# Side-chain recognition between an antibody Fv and a DUF2922 protein

The target was a DUF2922 domain-containing protein from Acidobacteriota, possibly a single domain of it: MKTFEVQFRYRDRNEVTVESTVKVDASSLPGAVGKAAREFVKGLDRKQRFDMNKNGLEITAKSVATTTSAQAETPSAEAAAR

The starting binder was an antibody Fv: VH: QVQLVESGGVVVQPGGSLRLSCAASGFTFSDHYMHWVRQAPGKGLEWVSLISDTGLLTHYSDSVKGRFTISRDNSKNSLYLQMNSLRTEDTALYYCAKQSNDPRMPGAFDAWGQGTLVTVSS VL: QSVLTQPPSASGTPGQRVTISCSGSSAISSDFYVNWYQHLPGTAPKLLIYSNNNRPSGVPDRFSGSKSGTSASLAISGLQSEDEADYYCAALFRPFTWVFGGGTKLTVL

This is the structural model for those sequences.
Amino acid sequence: MKTFEVQFRYRDRNEVTVESTVKVDASSLPGAVGKAAREFVKGLDRKQRFDMNKNGLEITAKSVATTTSAQAETPSAEAAAR
Amino acid sequence: QVQLVESGGVVVQPGGSLRLSCAASGFTFSDHYMHWVRQAPGKGLEWVSLISDTGLLTHYSDSVKGRFTISRDNSKNSLYLQMNSLRTEDTALYYCAKQSNDPRMPGAFDAWGQGTLVTVSS
Amino acid sequence: QSVLTQPPSASGTPGQRVTISCSGSSAISSDFYVNWYQHLPGTAPKLLIYSNNNRPSGVPDRFSGSKSGTSASLAISGLQSEDEADYYCAALFRPFTWVFGGGTKLTVL
């Protein structure tokens, strides 16, 4: 199992950018994206889901480094499939 | 029967750290988003943070982002707020609030605790 | 500038109808849902109105809510001395982000 950070972005009907990041444990990047997406969408109401579906959803995912010695992690933007 | 009991509020110095707890009973804790809301002396309510039912999703007001960390332990029916780098403006009564999971009441905070007082003073 | 603006105070006599406004700034969507909370000094806040105009079980029907565009209103008819409290409007400002109005202290004369 690895830890992933998955960022979601969409524009609502008022052109305001909605952003959220979900941390999940998964065995693969596609699995992490699926798990995180279900969590993100569950937190949206019907109007927000409609805006997301109409305007498109940008998804950025990266693995989070895990070390046996505690070290500060510096998140970096990484390319991911939508 | 729903009950939320906050604890851990004390007097601390600026720059200090403090962890608040909220014990929940009378409902299925793991089915609800939970929130912290605070009230500074003589001021109104200010939303601080939320955590999703699974704990996988968290959000913070801009005033606390980077300094506070919300967490939960569903096996203990407990919500937490780790507060670091405390400032005098963080002085407030901190409430734990339960978000309704009723589809007819989206986003409503339908149960609140009594609050725990945090005083940040030198 | 506050996202939700309420008058700082309101007053009435027993039996009267009083209204408390909650005005959304240009930053809030015109289709936002407003909730109202009653806060009696020394007690936990209580949900009074949800989704603009609905009462939870146990809230008397003399409390009512309305919303038009970015403006919302709480009305209390048949004012009683126990209605003396602070009243807050609240909204989901962005997904996963809540905002409260500044609160209105209601005095029953």

The site combined a helical face, including Glu39, Phe40, Lys42, Gly43, Lys47 and Gln48, with strand residues such as Tyr10, Val16, Val18, Ser20 and Lys23. Loops contributed Arg13, Leu44 and Asp45. Antibody residues carry the prefix H: (heavy) or L: (light) and are numbered sequentially along each chain, while target residues have no prefix.

All structures and all gains or losses in binding were computed, and none was checked by experiment. Each mutant was made from the current lead, initially the starting Fv, and compared with it.

## H:Y33S

H:Tyr33, in CDR-H1, lay in light contact with Glu39, Lys42 and Gly43. Its replacement by serine decreased predicted affinity. The serine made no steady contact with the target, and losses appeared elsewhere: the H:Ser52 hydrogen bond to Glu39, the H:Leu56 backbone bond to Lys23 and the L:Asp31 salt bridge to Lys47. The ring may have helped seat the antibody against the helix.

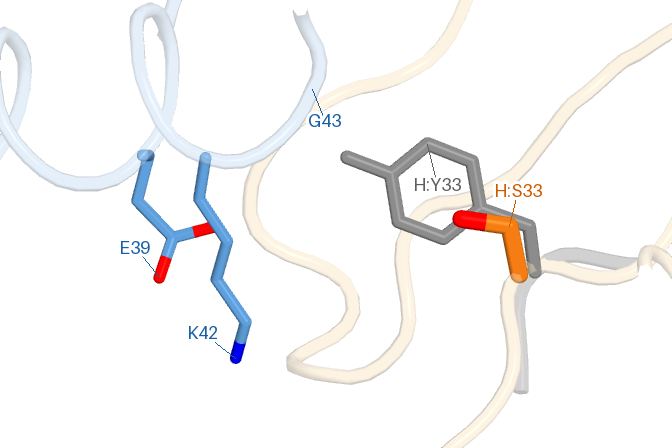
H:Y33S is shown near Glu39, Lys42 and Gly43, with the old side chain gray, the new one orange and target residues blue. Each close-up shows one of several predicted models, with close polar atoms joined by dashes; only those that persist from model to model count as bonds in the text.

## L:R94F

In CDR-L3, L:Arg94 rested against Val16 and was exchanged for phenylalanine. The mutant underperformed in silico. The ring still met Val16, and L:Asp31 gained a contact with Arg13, so the contacts did not explain the decline.

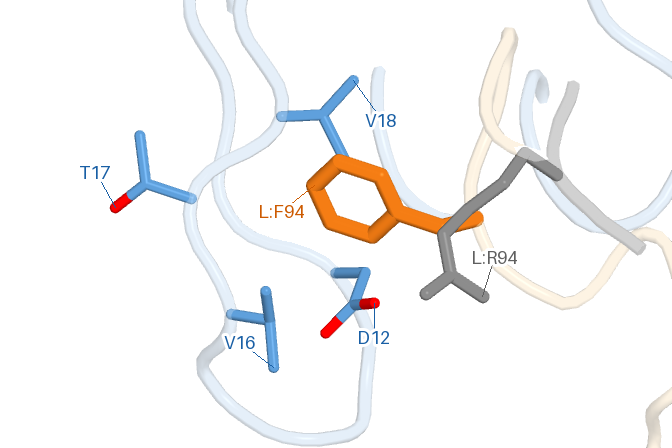
L:R94F is drawn with Asp12, Val16, Thr17 and Val18.

## L:P95Y

Tyrosine was substituted for L:Pro95, a CDR-L3 residue nestled among Val18, Leu44 and Gln48. Predicted affinity decreased sharply, and the complex could not be modelled reliably. A long, rigid aromatic side chain was probably a poor match for this largely nonpolar space between strand and helix.

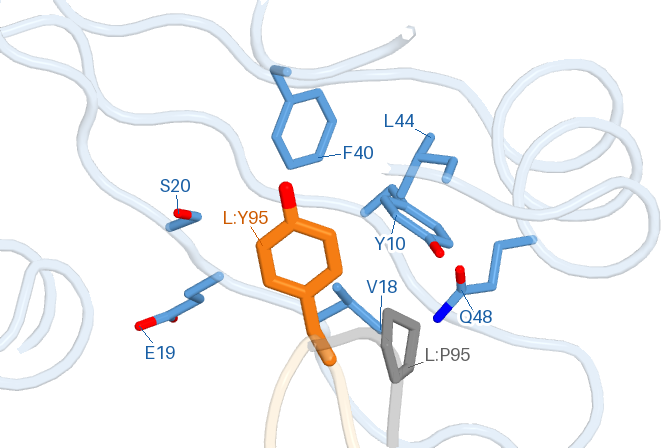
L:P95Y appears among Tyr10, Val18, Glu19, Ser20, Phe40, Leu44 and Gln48.

## L:F96T

The neighboring L:Phe96 lay against Ser20, Phe40, Gly43 and Leu44. With threonine in its place, the antibody underperformed badly in silico and had no dependable binding geometry. Glycine leaves an open patch on a helix that a flat ring can cover, and a small polar side chain presumably could not fill this space.

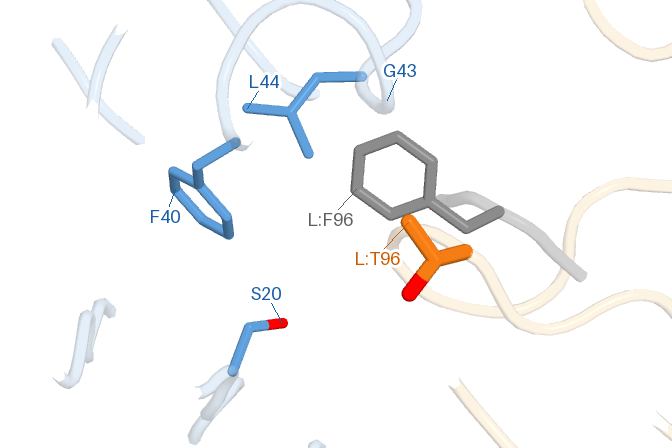
L:F96T is shown beside Ser20, Phe40, Gly43 and Leu44.

## H:L56K

H:Leu56, in CDR-H2, formed a main-chain hydrogen bond with the backbone of Lys23 and leaned on Glu39. Changing it to lysine lowered predicted affinity. Both contacts persisted, but no salt bridge with Glu39 appeared. One possibility is that the added charge was unwelcome near Lys23 and Lys35, although the contacts did not establish this.

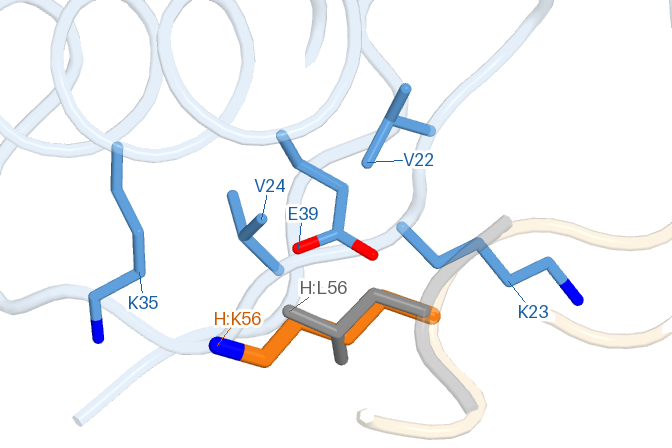
H:L56K is drawn with Val22, Lys23, Val24, Lys35 and Glu39.

## H:Y33H

Histidine was placed at H:Tyr33, whose ring grazed Glu39, Lys42 and Gly43. The current lead outperformed this mutant in silico. Like serine, histidine kept no consistent contact with the target, suggesting that aromatic character was insufficient without the reach of tyrosine.

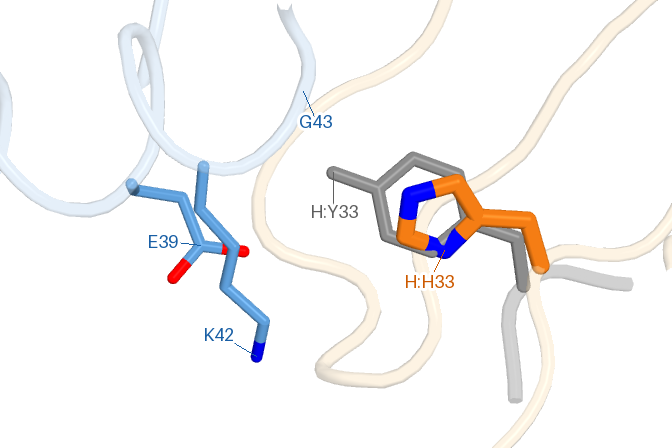
H:Y33H appears next to Glu39, Lys42 and Gly43.

## H:Y33K

The same tyrosine, at the edge of Glu39, Lys42 and Gly43, was replaced by lysine. Predicted affinity decreased. The lysine only brushed Gly43 and did not pair with Glu39. Taken together, these replacements suggested that the helix was better served by a broad ring than by a smaller or more flexible side chain.

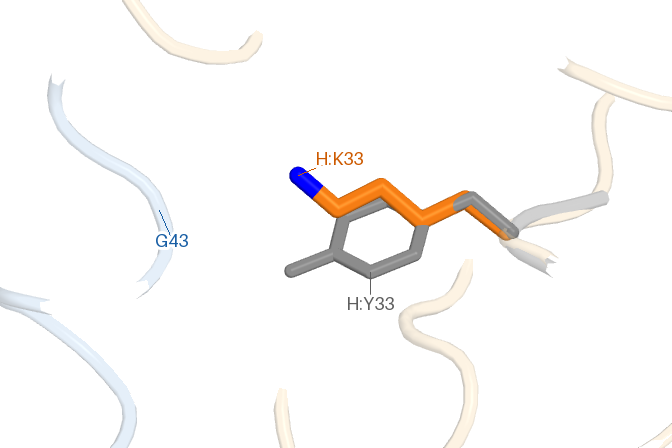
H:Y33K is shown near Gly43, with the old binder superimposed on the new pose.

## H:H59L

H:His59 of CDR-H2 both contacted Ser20 and hydrogen-bonded to it. The replacement by leucine brought a large decrease in predicted affinity, with no trustworthy model of the complex. Leucine offers similar bulk but no side-chain donor or acceptor, so the loss of a polar partner for Ser20 was a likely cause.

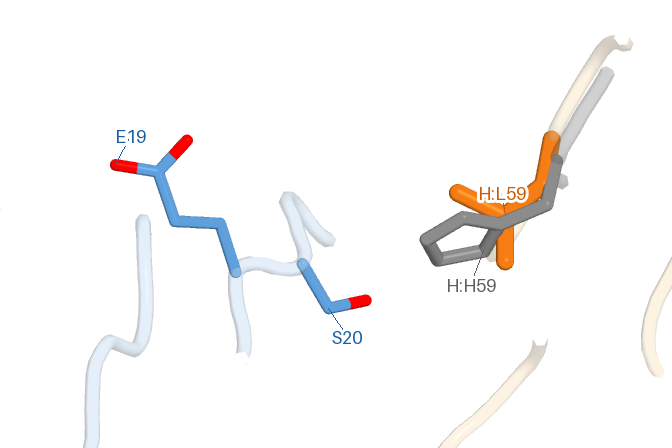
H:H59L is shown with Glu19 and Ser20, the mutant overlaid on the earlier design's pose.

## H:D53E

H:Asp53, also in CDR-H2, formed a salt bridge with Lys42 while lying close to the like charge of Glu39. Lengthened to glutamate, it gave a mutant that underperformed in silico. The attraction and the repulsion both remained, but H:Thr54 no longer lay snugly against Glu39. The extra methylene may have disturbed the fit of the loop.

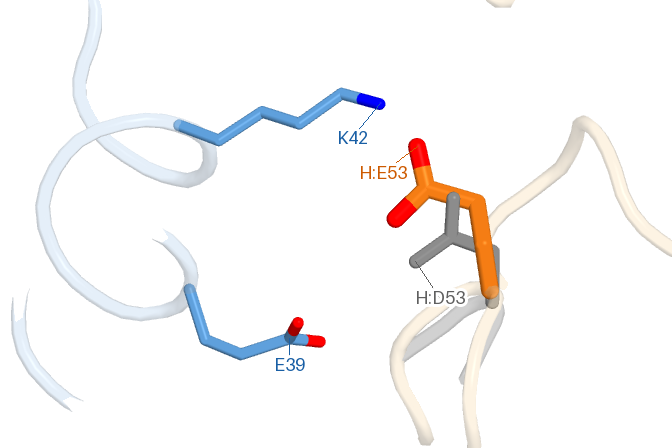
H:D53E is drawn with Glu39 and Lys42.

## L:Y33D

In CDR-L1, L:Tyr33 lay against Lys47 and was changed to aspartate. Predicted affinity was essentially unchanged, and the current lead was retained. The aspartate made only glancing contact with Lys47, without a salt bridge. Either the ring had contributed little, or a loose electrostatic attraction made up for its removal.

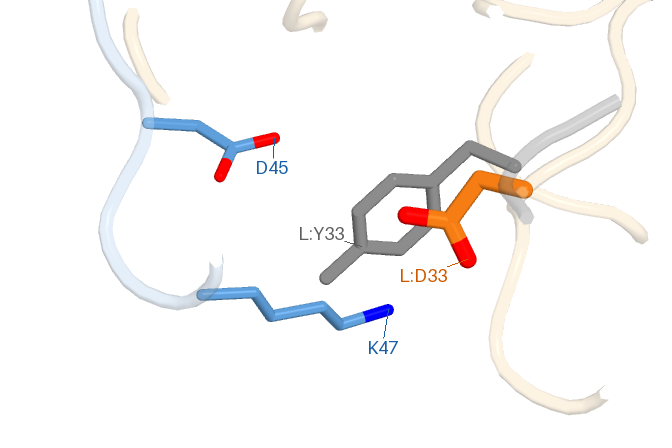
L:Y33D appears beside Asp45 and Lys47.

## H:S52D

H:Ser52, which hydrogen-bonded to Glu39 from CDR-H2, was replaced by aspartate. This mutant fell far behind the current lead in silico, and its placement on the target was uncertain. The change probably turned a hydrogen bond into a repulsion between carboxylates, in a region that already held the acidic H:Asp53.

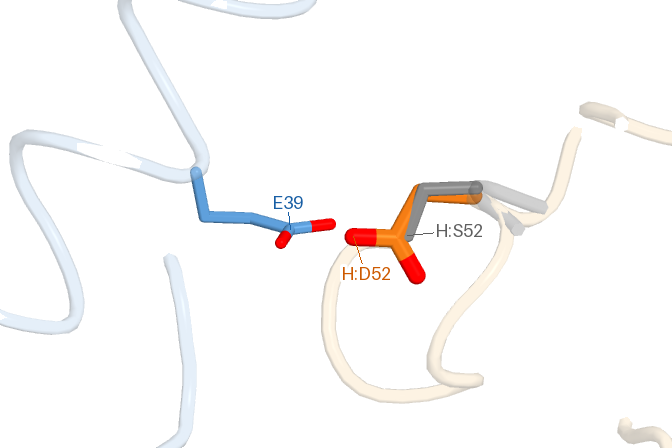
H:S52D is shown near Glu39, with the mutant superimposed on the earlier design's pose.

## L:P95I

Isoleucine was introduced at L:Pro95, which contacted Val18, Leu44 and Gln48. Predicted affinity increased, and the mutant became the current lead. L:Ile95 kept those neighbors and also reached Tyr10, Glu19 and Phe40. A branched aliphatic side chain apparently filled space that proline had left empty, without the length and rigid shape of tyrosine.

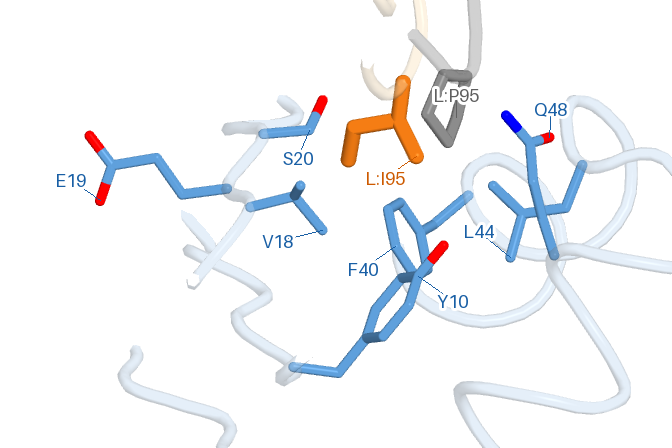
L:P95I is drawn among Tyr10, Val18, Glu19, Ser20, Phe40, Leu44 and Gln48.

## L:L92V

In the lead carrying L:P95I, the CDR-L3 residue L:Leu92 skimmed Asp45 and Gln48. Shortening it to valine produced a mutant that outperformed its parent in silico and took over as the current lead. The valine retained only a faint contact with Gln48, while L:Arg94 gained a hydrogen bond to Gln48 involving the backbone. The benefit was therefore probably indirect, with the smaller residue letting the loop settle more favorably.

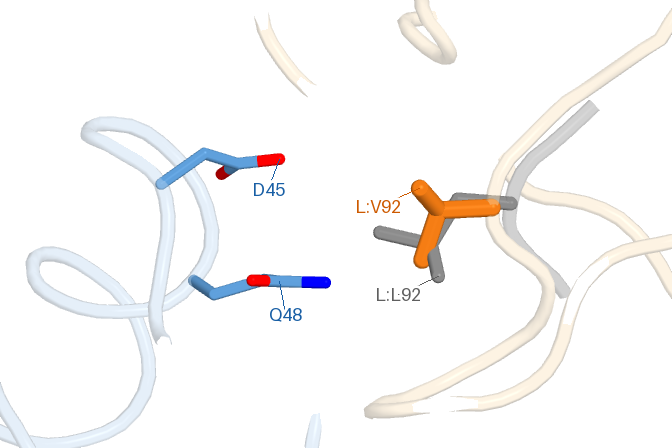
L:L92V appears with Asp45 and Gln48.

## L:F96W

On the L:L92V/P95I background, tryptophan replaced L:Phe96, the ring adjoining Ser20, Phe40, Gly43 and Leu44. Predicted affinity decreased steeply, and no convincing bound arrangement emerged. Since threonine had also been poorly tolerated, the space seemed closely matched to a phenyl ring, with the indole probably too large.

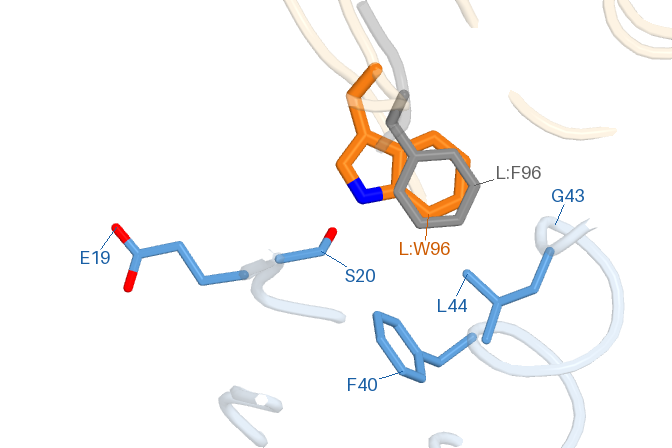
L:F96W is shown among Glu19, Ser20, Phe40, Gly43 and Leu44.

## L:D31E

In the current lead, L:Asp31 of CDR-L1 contacted Arg13 and Lys47, with a salt bridge to the former and a backbone hydrogen bond to the latter. Its replacement by glutamate left predicted affinity about level, and the change was not carried forward. Glutamate preserved the packing and the hydrogen bond but lost the salt bridge, which suggested that this particular ion pair contributed little.

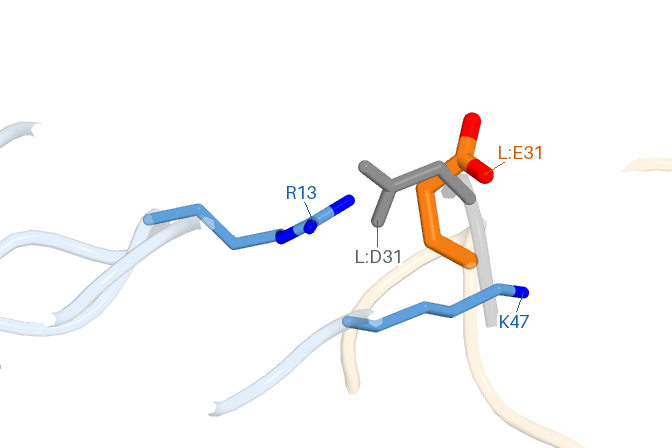
L:D31E is drawn with Arg13 and Lys47.

## The resulting Fv

The best design overall carried L:L92V/P95I and an unchanged heavy chain: VH: QVQLVESGGVVVQPGGSLRLSCAASGFTFSDHYMHWVRQAPGKGLEWVSLISDTGLLTHYSDSVKGRFTISRDNSKNSLYLQMNSLRTEDTALYYCAKQSNDPRMPGAFDAWGQGTLVTVSS VL: QSVLTQPPSASGTPGQRVTISCSGSSAISSDFYVNWYQHLPGTAPKLLIYSNNNRPSGVPDRFSGSKSGTSASLAISGLQSEDEADYYCAAVFRIFTWVFGGGTKLTVL

Its predicted affinity was far above that of the starting Fv, and its interface was modelled with confidence. In that model H:Tyr33 rested on Gly43, L:Ser29 met Arg13, and L:Arg94 contacted Val18 as well as Val16.

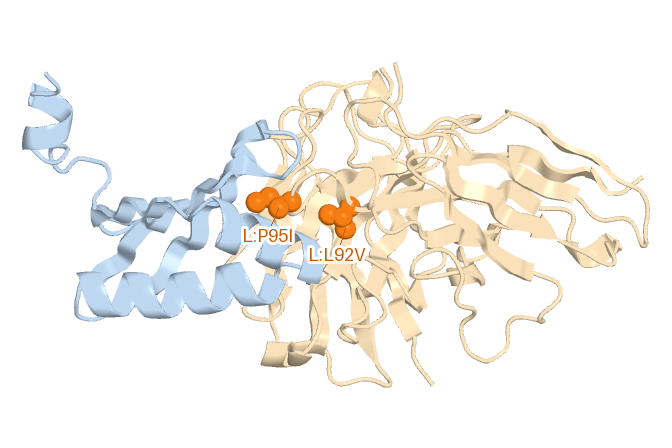
The whole final complex is shown with the target pale blue, the binder pale orange and the side chains that differ from the start as orange spheres.

## What the target wants from a binder

The predictions favored a closely fitted nonpolar CDR-L3 in the space lined by Val18, Phe40 and Leu44. This meant the branched L:Ile95 beside L:Phe96, supported by the compact L:Val92, with L:Arg94 preferred to phenylalanine. An aromatic tyrosine in place of L:Ile95, or threonine or tryptophan in place of L:Phe96, was strongly disfavored.

On the heavy chain, they favored precisely placed polar groups: the H:Ser52 and H:Thr54 hydroxyls at Glu39, the short H:Asp53 at Lys42, and H:His59 at Ser20. H:Leu56 at the Lys23 strand and H:Tyr33 over Gly43 were best retained. CDR-L1, facing Arg13 and Lys47, tolerated both replacements tried.

The main things to avoid, according to the models, were a further acid facing Glu39, a nonpolar partner for Ser20 in place of H:His59, and a mismatch of size in CDR-L3. Charges added near an oppositely charged target residue brought no predicted gain, whereas a better fit of shape did.